Side-chain swaps in a minibinder against a Paracoccaceae protein-tyrosine-phosphatase

Target phosphatase: MRILFLCLGNICRSPAAEGVFRKLAAEAGLAVKADSAGTGDWHAGEPPYGPMQAAARARGYDLAALRARQIRAADFAEFELILAMDSQNLRDARRIAPKGARAELRLFLQNEKGSQDVPDPYYTRDFDGCLDLIEAGARRLIAELQLLQ

Starting minibinder, 94 residues: QSEENLSPEEREKRKEARKDIKKRVKKLEEENGDDPDELVDVHEGAYYASYLFQKLDLDYSPDEALDIVKKAYAENGGKPLTRKQVAEFVRKKI

A model of the two together, with the target as the first chain:
Amino acid sequence: MRILFLCLGNICRSPAAEGVFRKLAAEAGLAVKADSAGTGDWHAGEPPYGPMQAAARARGYDLAALRARQIRAADFAEFELILAMDSQNLRDARRIAPKGARAELRLFLQNEKGSQDVPDPYYTRDFDGCLDLIEAGARRLIAELQLLQ
Amino acid sequence: QSEENLSPEEREKRKEARKDIKKRVKKLEEENGDDPDELVDVHEGAYYASYLFQKLDLDYSPDEALDIVKKAYAENGGKPLTRKQVAEFVRKKI
């Protein structure tokens, strides 16, 4: 299974989700591949935002090799699951999705009670709170994927 | 379409929406500790405009946000804009 994490700039939320999920999925013995992208292109080629990298590193997640990119139409064929960090990311992804795209597109923090956005820490400055949400979402996703194995 | 062609009910609805948006932007600035006087380039301005569209539940894409900000910079004689000025152009789209 190939999973794409999607936010606005691909420098905070989605690279953190990719790094967290990769580590936790590997620890769980899951055979999954992860990537991340942004709906905008303003930070293409940049590493994750320094404060995001620092907060992640303090929890044992190394994001240093990741580089920002914009989501492409081809991603909807290459990934089975595309997880948007917030409702605006989800709406933006729906606008570019090719007709008949097979990728499942939903919110990252979607559950049976409803859905929740991951706030953009680029503006909230709450990188630890962002990582709390990302870790919880990643653990829930891993549990879901383990039931499919 | 210009505001002159709107019914009185439509004009009042737009006025109230813009007033509400202004209050919500101010609240976001306070919550985030944003400096409304910080100068931003066109790309950071577009990122901020996209963030505001999201927080205000407005249906715009990143490309539309960039177009708004490019227009705002052109109207400002090509000079840098503050975060407050970017927010003003977002509000004018309503």

The site on the target has an aromatic region (Trp42, His43, Tyr122 and Tyr123, with Leu8 alongside) and a polar region (Asp86, Gln88, Arg91, Asp92, Arg95 and Asp117). The binder meets it mainly with helix 2, the following loop and the start of helix 3. Every structure and every effect on binding here is computed, not measured. Each variant is built on the working design, the best so far, and compared with it. Swaps always name binder residues.

1. Does binding get worse or better with Asp34→Ile? Prediction: Much better, most likely. In the loop after helix 1, aspartate only grazes target Tyr123, whereas isoleucine rests against it. A hydrocarbon side chain probably suits that ring better than a carboxylate does. Binder Asn32 also reaches target Thr124, and binder Gln54 moves its hydrogen bond from target Asp86 to Asp117. This becomes the working design.

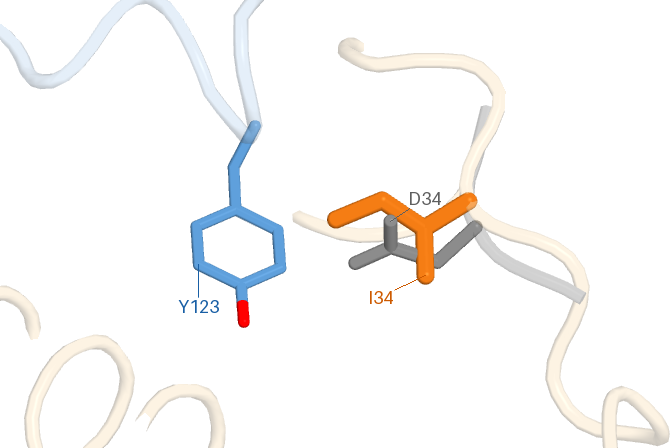
Asp34→Ile beside target Tyr123, with the old side chain gray, the new one orange and the target blue. In every panel, a dashed line is a polar contact in that particular model; the description keeps to bonds found in a majority of the models.

2. Relative to the working design, is Asn32→Tyr/Ala46→Glu/Gln54→Asn/Leu66→Glu a tighter or a looser binder? Prediction: Far looser. No reliable bound structure emerges, so the new contacts are unknown. Binder Ala46 and Leu66 originally lie against target Trp42, where carboxylates may be unwelcome. The other swaps add bulk near target Tyr123 and shorten the side chain that reaches target Asp117. No single swap can be blamed, and none is kept.

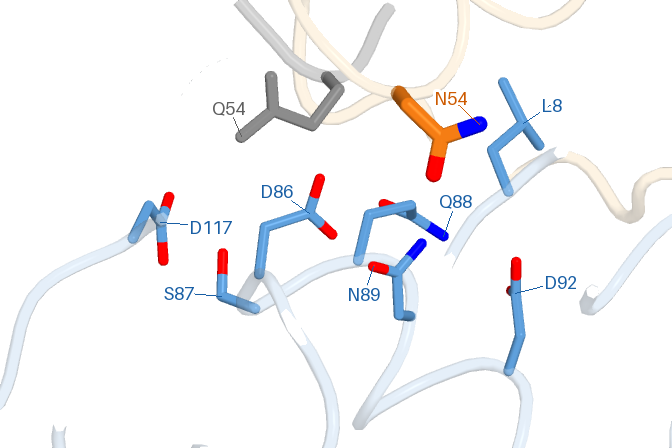
Gln54→Asn, with target residues including Asp86, Gln88 and Asp117.

3. Is Tyr47→His a poorer binder than the working design? Prediction: No, about equivalent. On helix 2, tyrosine nestles in the target's aromatic region and hydrogen-bonds to its Asp120. Histidine still touches target Leu8, Trp42, Tyr122 and Tyr123, and bonds to target His43 instead. A smaller polar ring seems able to do much the same job. Tyr47 stays.

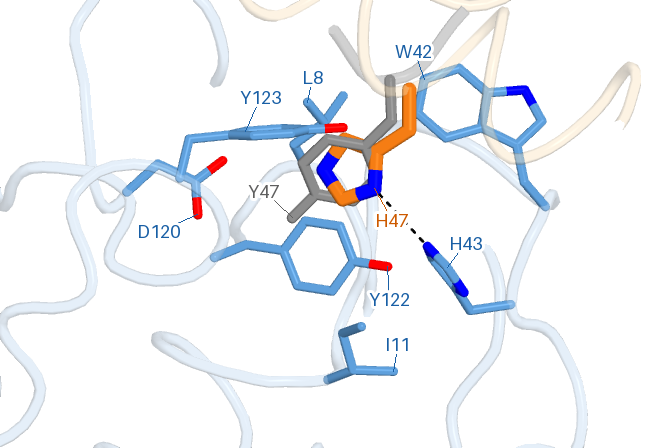
Tyr47→His among target Leu8, Trp42, His43, Asp120, Tyr122 and Tyr123.

4. I need a binder at least as good as the working design. Does His43→Phe/Ser50→His/Asp57→Asn/Pro62→Ser clear that bar? Prediction: No, it falls far short. Binder Pro62, on helix 3, fits against target Leu8, Thr39, Gly40, Trp42 and Asp92, while serine retains only Trp42. Binder Asn57 cannot keep aspartate's salt bridge to target Arg91. Such losses may outweigh a new hydrogen bond from binder His50 to target Asp92, even with binder Phe43 still on target Trp42. The swaps are dropped.

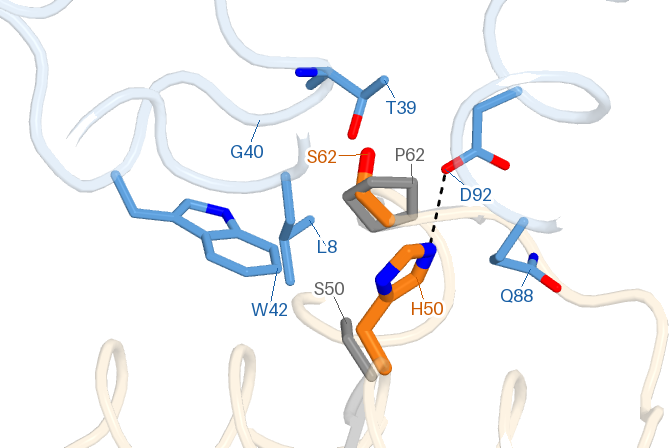
Pro62→Ser and Ser50→His, with target Leu8, Thr39, Gly40, Trp42, Gln88 and Asp92.

5. Does binding get worse or better with Ile34→Lys/Tyr51→Phe/Asp59→Lys/Pro62→Ala? Prediction: Much worse, most likely. Reversing the charge at binder loop position 59 removes salt bridges to target Arg91 and Arg95, and binder Lys34 brings a like charge near target Arg125. Binder Phe51 loses touch with target Asp120, and Ala62 covers less of the target than proline. Charge mismatch is a plausible cause, though it is not isolated. The working design stands.

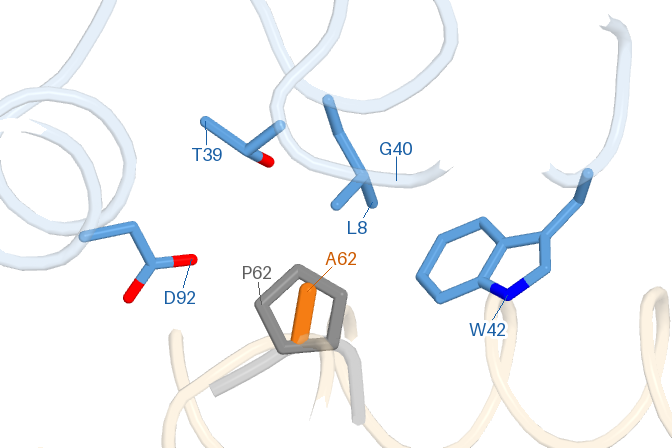
Pro62→Ala, with target Leu8, Thr39, Gly40, Trp42 and Asp92.

6. Is Glu44→Trp a tighter or a looser binder than the working design? Prediction: Far looser. This helix 2 glutamate hydrogen-bonds to target Tyr122 and Tyr123. Tryptophan instead leans on target Ile11, His43 and Tyr122, while binder Asn32 comes away from target Tyr123 and Thr124. Putting a bulky ring in place of an acid may disturb how the neighboring residues sit. Glu44 stays.

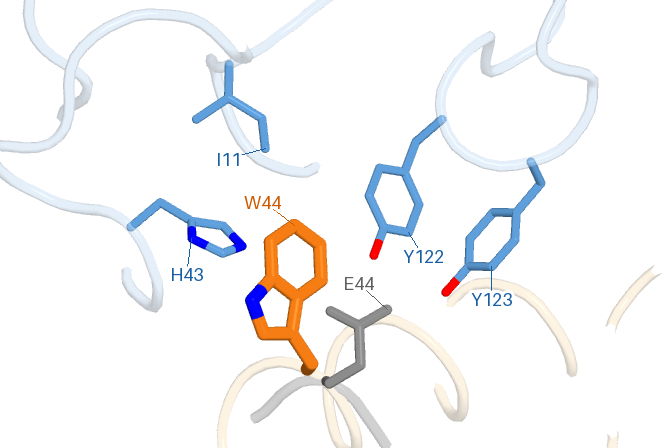
Glu44→Trp near target Ile11, His43, Tyr122 and Tyr123.

7. Is Lys55→Gln a poorer binder than the working design? Prediction: No, it is a better one. Neither side chain at this helix 2 position makes lasting contact with the target, so the contacts do not explain the gain. Gln55 joins Ile34 in the working design.

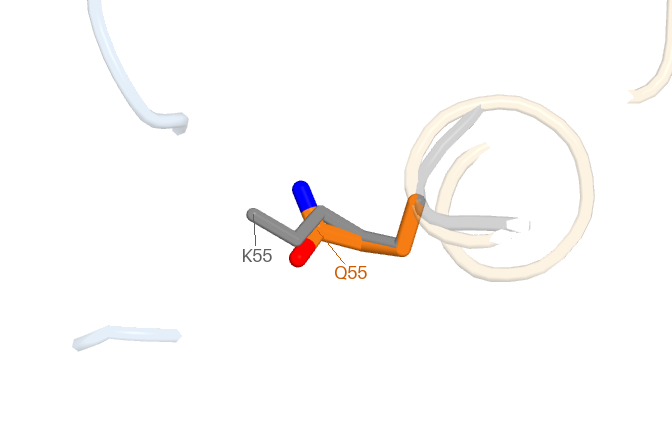
Lys55→Gln, with no target residue close enough to draw.

8. Is Lys71→Glu at least as good a binder as the working design? Prediction: Yes, it roughly matches it. This helix 3 position has no steady target partner before or after, which may be why it tolerates a charge reversal. The working design is unchanged.

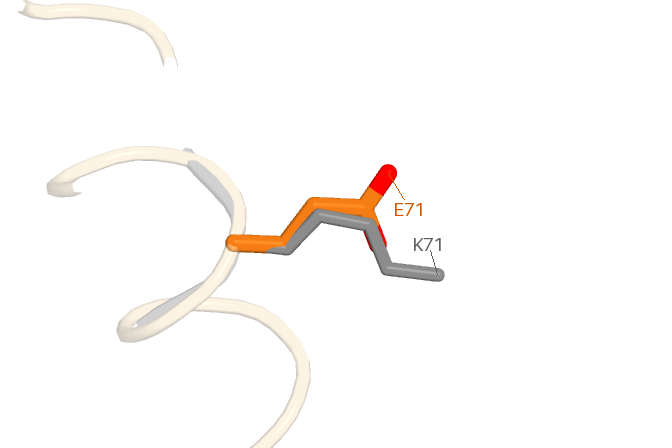
Lys71→Glu, with no target residue in drawing range.

9. Does binding get worse or better with Gln54→Lys? Prediction: Most likely neither. Both side chains extend from helix 2 along target Asp86 and Gln88, and lysine turns the hydrogen bond with target Asp117 into a salt bridge. Binder Asp57 loses its own bridge to target Arg91, perhaps offsetting that gain. The variant is not adopted.

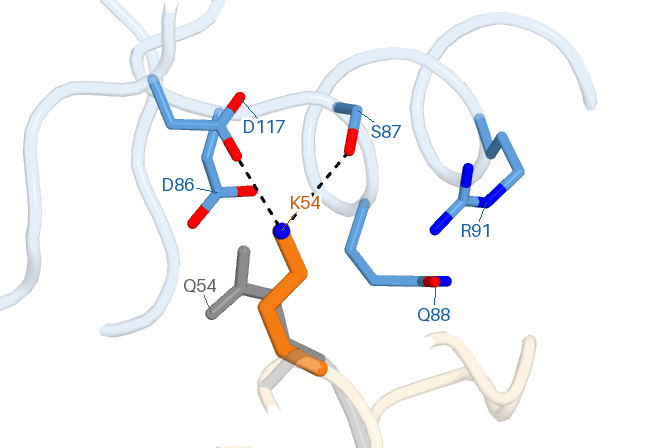
Gln54→Lys, with target Asp86, Ser87, Gln88, Arg91 and Asp117.

10. Relative to the working design, is Leu66→Ser tighter or looser? Prediction: Neither; expected affinity is about the same. The helix 3 leucine only brushes target Trp42 in the working design, while serine hydrogen-bonds to it. Hydrogen bonds to target Asp117 and Gln88 disappear elsewhere, suggesting an even trade. The working design stands.

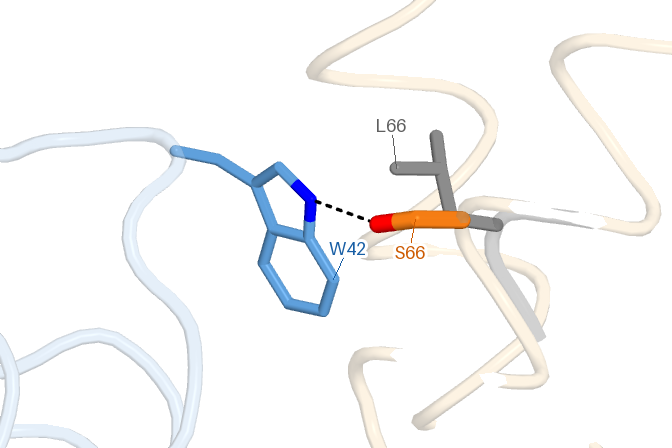
Leu66→Ser beside target Trp42.

11. Is Gln54→Met a poorer binder than the working design? Prediction: Yes, a poorer binder. Methionine lies against target Asp86, Gln88 and Asp117 but cannot donate glutamine's hydrogen bond. Since lysine is tolerated, this acidic patch appears to prefer a polar tip to a greasy one. Methionine is not kept.

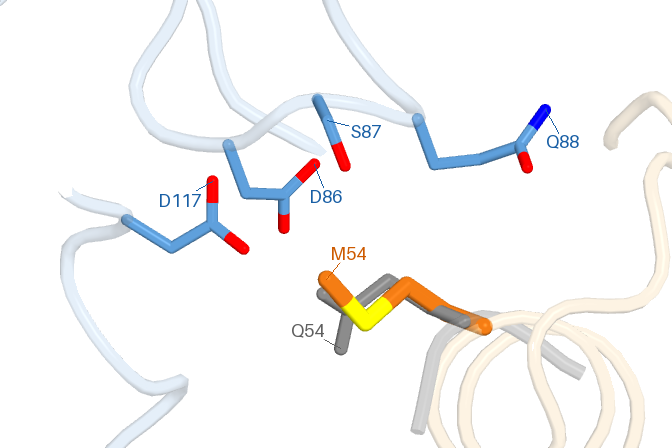
Gln54→Met, with target Asp86, Ser87, Gln88 and Asp117.

12. With the working design as the bar, does Arg24→Val/Gln54→Lys/Leu66→Ser/Lys71→Glu clear it? Prediction: Yes, and surpasses it. Binder Lys54 forms the salt bridge to target Asp117, binder Ser66 bonds to target Trp42, and binder Leu28 now meets target Tyr123, though some other contacts lapse. Positions 24 and 71 hold no steady contact before or after. Arg24→Val, on helix 1, is untested alone and the others are individually neutral, so the gain could come from valine or from the combination. All four enter the working design.

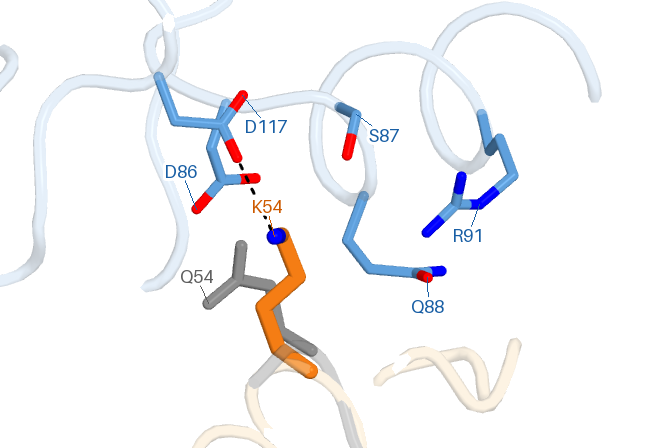
Gln54→Lys among target Asp86, Ser87, Gln88, Arg91 and Asp117.

13. Does binding get worse or better with Leu28→Ile/Asn32→Gln/Glu44→Met/Pro62→Tyr? Prediction: Much worse, most likely. The binder cannot be placed on the target with confidence. Tyrosine may be too large for proline's spot against target Thr39, Gly40 and Trp42, but the other swaps all alter residues touching the target's Tyr122 to Thr124 stretch, so the cause stays open. None is carried forward.

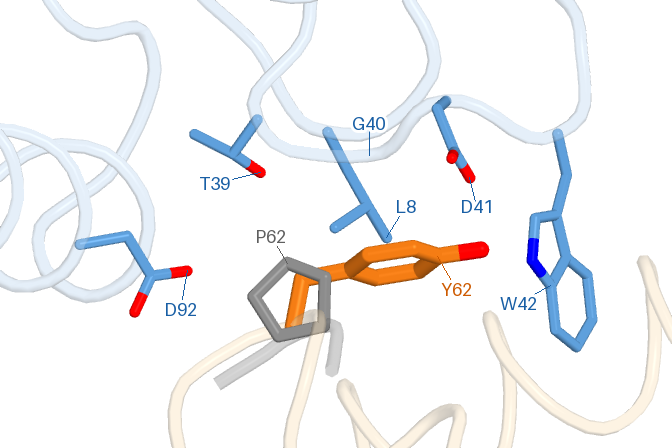
Pro62→Tyr, with target residues including Thr39, Gly40 and Trp42.

14. Is Leu28→Arg/Asn32→Leu/Ile34→Glu/Tyr47→His tighter or looser than the working design? Prediction: Far looser. Binder Glu34 gains a salt bridge to target Arg125 but gives up isoleucine's contact with target Tyr123. Binder Arg28 puts positive charge near that same arginine, and Leu32 only skims the target. Histidine at 47 is tolerated alone in variant 3, so suspicion falls on the swaps around target Tyr123, or on the combination. The set is dropped.

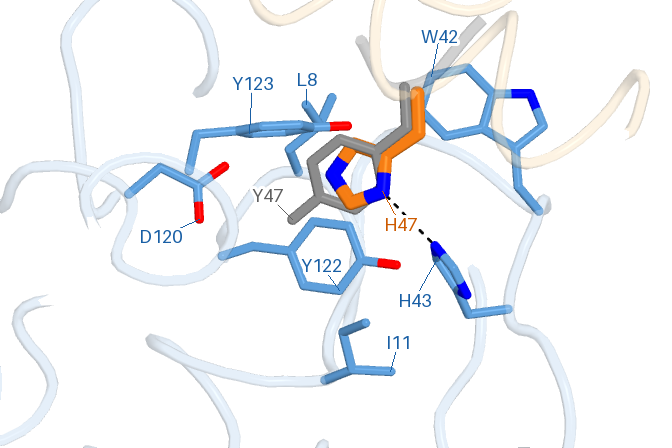
Tyr47→His, with target residues including Trp42, His43, Asp120 and Tyr123.

15. Is Tyr48→Ile a poorer binder than the working design? Prediction: Yes, poorer. This helix 2 tyrosine lies against target Tyr123 and shares a backbone hydrogen bond with it. Isoleucine keeps the contact without the bond, and binder Asp59 and Tyr60 lose their bonds to target Gln88. Hydrophobic contact alone seems not to replace tyrosine here, and Tyr48 stays.

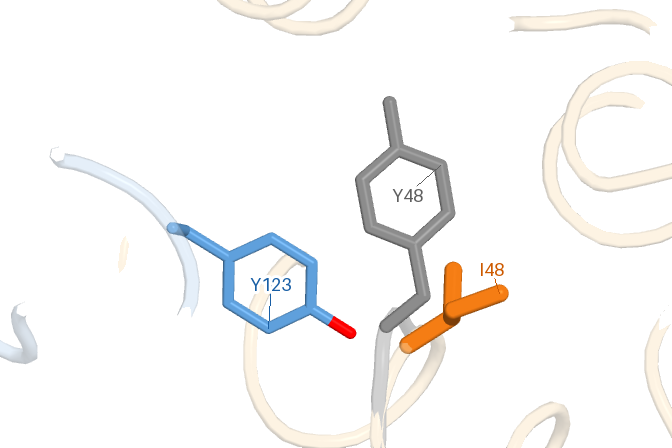
Tyr48→Ile beside target Tyr123.

16. Does Asn32→Leu/His43→Arg/Tyr47→His/Ser50→His bind at least as well as the working design? Prediction: No, it falls far short. Binder Leu32, Arg43 and His50 keep their predecessors' target partners. Binder His47 bonds to target His43 but lacks tyrosine's contacts with target Leu8, Gly9, Asp120 and Tyr123. The larger neighbors on helix 2 may shift it from its fit in variant 3, although no swap can be singled out. None is kept.

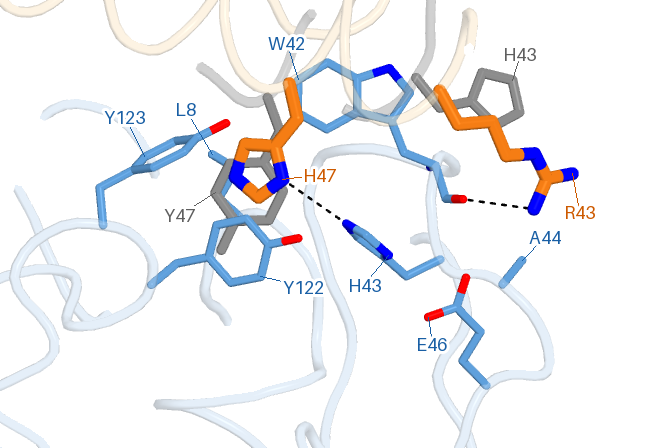
Tyr47→His and His43→Arg, with target residues including Leu8, Trp42, His43, Tyr122 and Tyr123.

17. Does binding get worse or better with Tyr47→Ile? Prediction: Worse, most likely. Isoleucine touches target Trp42, His43 and Tyr123 but misses Leu8, Gly9 and Tyr122, and cannot hydrogen-bond to target Asp120. Set beside histidine's result in variant 3, this suggests the position needs a flat ring with a polar group. Tyr47 stays.

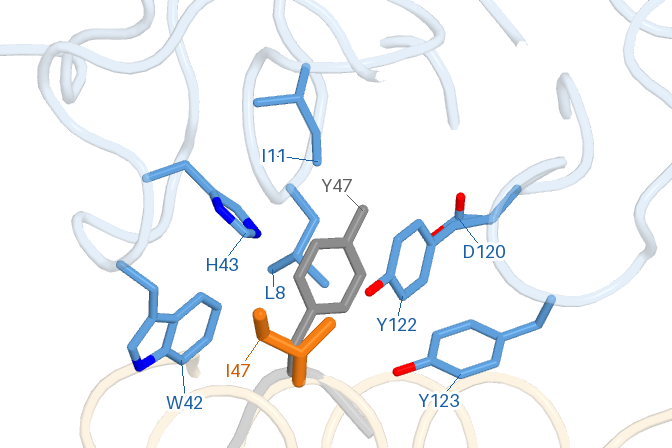
Tyr47→Ile among target Leu8, Trp42, His43, Asp120, Tyr122 and Tyr123.

18. Relative to the working design, is Glu44→Asp tighter or looser? Prediction: Neither; modelled affinity is about level. The shorter acid loses the hydrogen bonds to target Tyr122 and Tyr123 and hardly reaches either residue. Those bonds therefore look dispensable, and tryptophan's result more likely reflects bulk or lost charge. Glu44 stays.

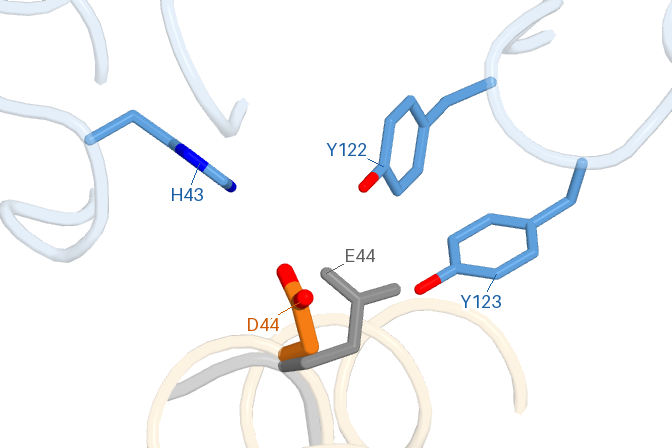
Glu44→Asp near target His43, Tyr122 and Tyr123.

The best design overall is variant 12, which carries Arg24→Val/Asp34→Ile/Gln54→Lys/Lys55→Gln/Leu66→Ser/Lys71→Glu. It is predicted to bind far better than the start, with a confidently modelled interface.

Final sequence: QSEENLSPEEREKRKEARKDIKKVVKKLEEENGIDPDELVDVHEGAYYASYLFKQLDLDYSPDEASDIVKEAYAENGGKPLTRKQVAEFVRKKI

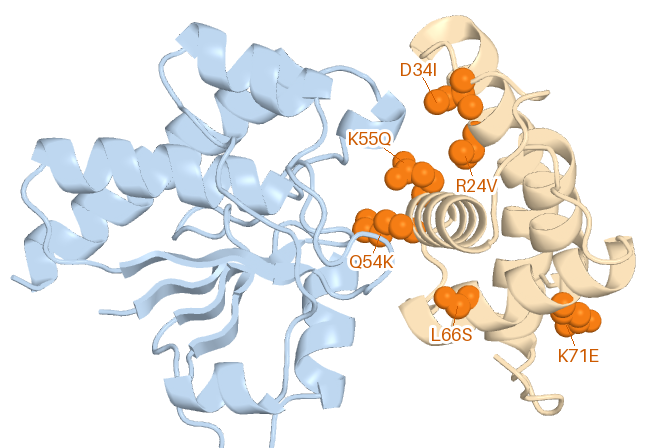
The final complex, with the target pale blue, the binder pale orange and side chains that differ from the start as orange spheres.

The predictions favor a binder that covers the target's aromatic region closely. That means a hydrophobic residue such as isoleucine at binder position 34 and tyrosine at 48, both against target Tyr123, along with a hydrogen-bonding ring at 47 and an acid of either length at 44. Toward the target's Asp86 and Asp117, they favor glutamine or lysine at binder position 54. Glutamine is preferred to lysine at 55, for no evident structural reason. Keeping binder Pro62 against target Trp42, and binder Asp57 and Asp59 opposite the target's arginines, also looks favorable, though that evidence comes only from combined swaps.

The predictions argue against tryptophan at binder position 44, isoleucine at 47 or 48, methionine at 54 and aspartate at 34. More tentatively, they disfavor other charged residues at 34 and positive charge facing target Arg91, Arg95 or Arg125.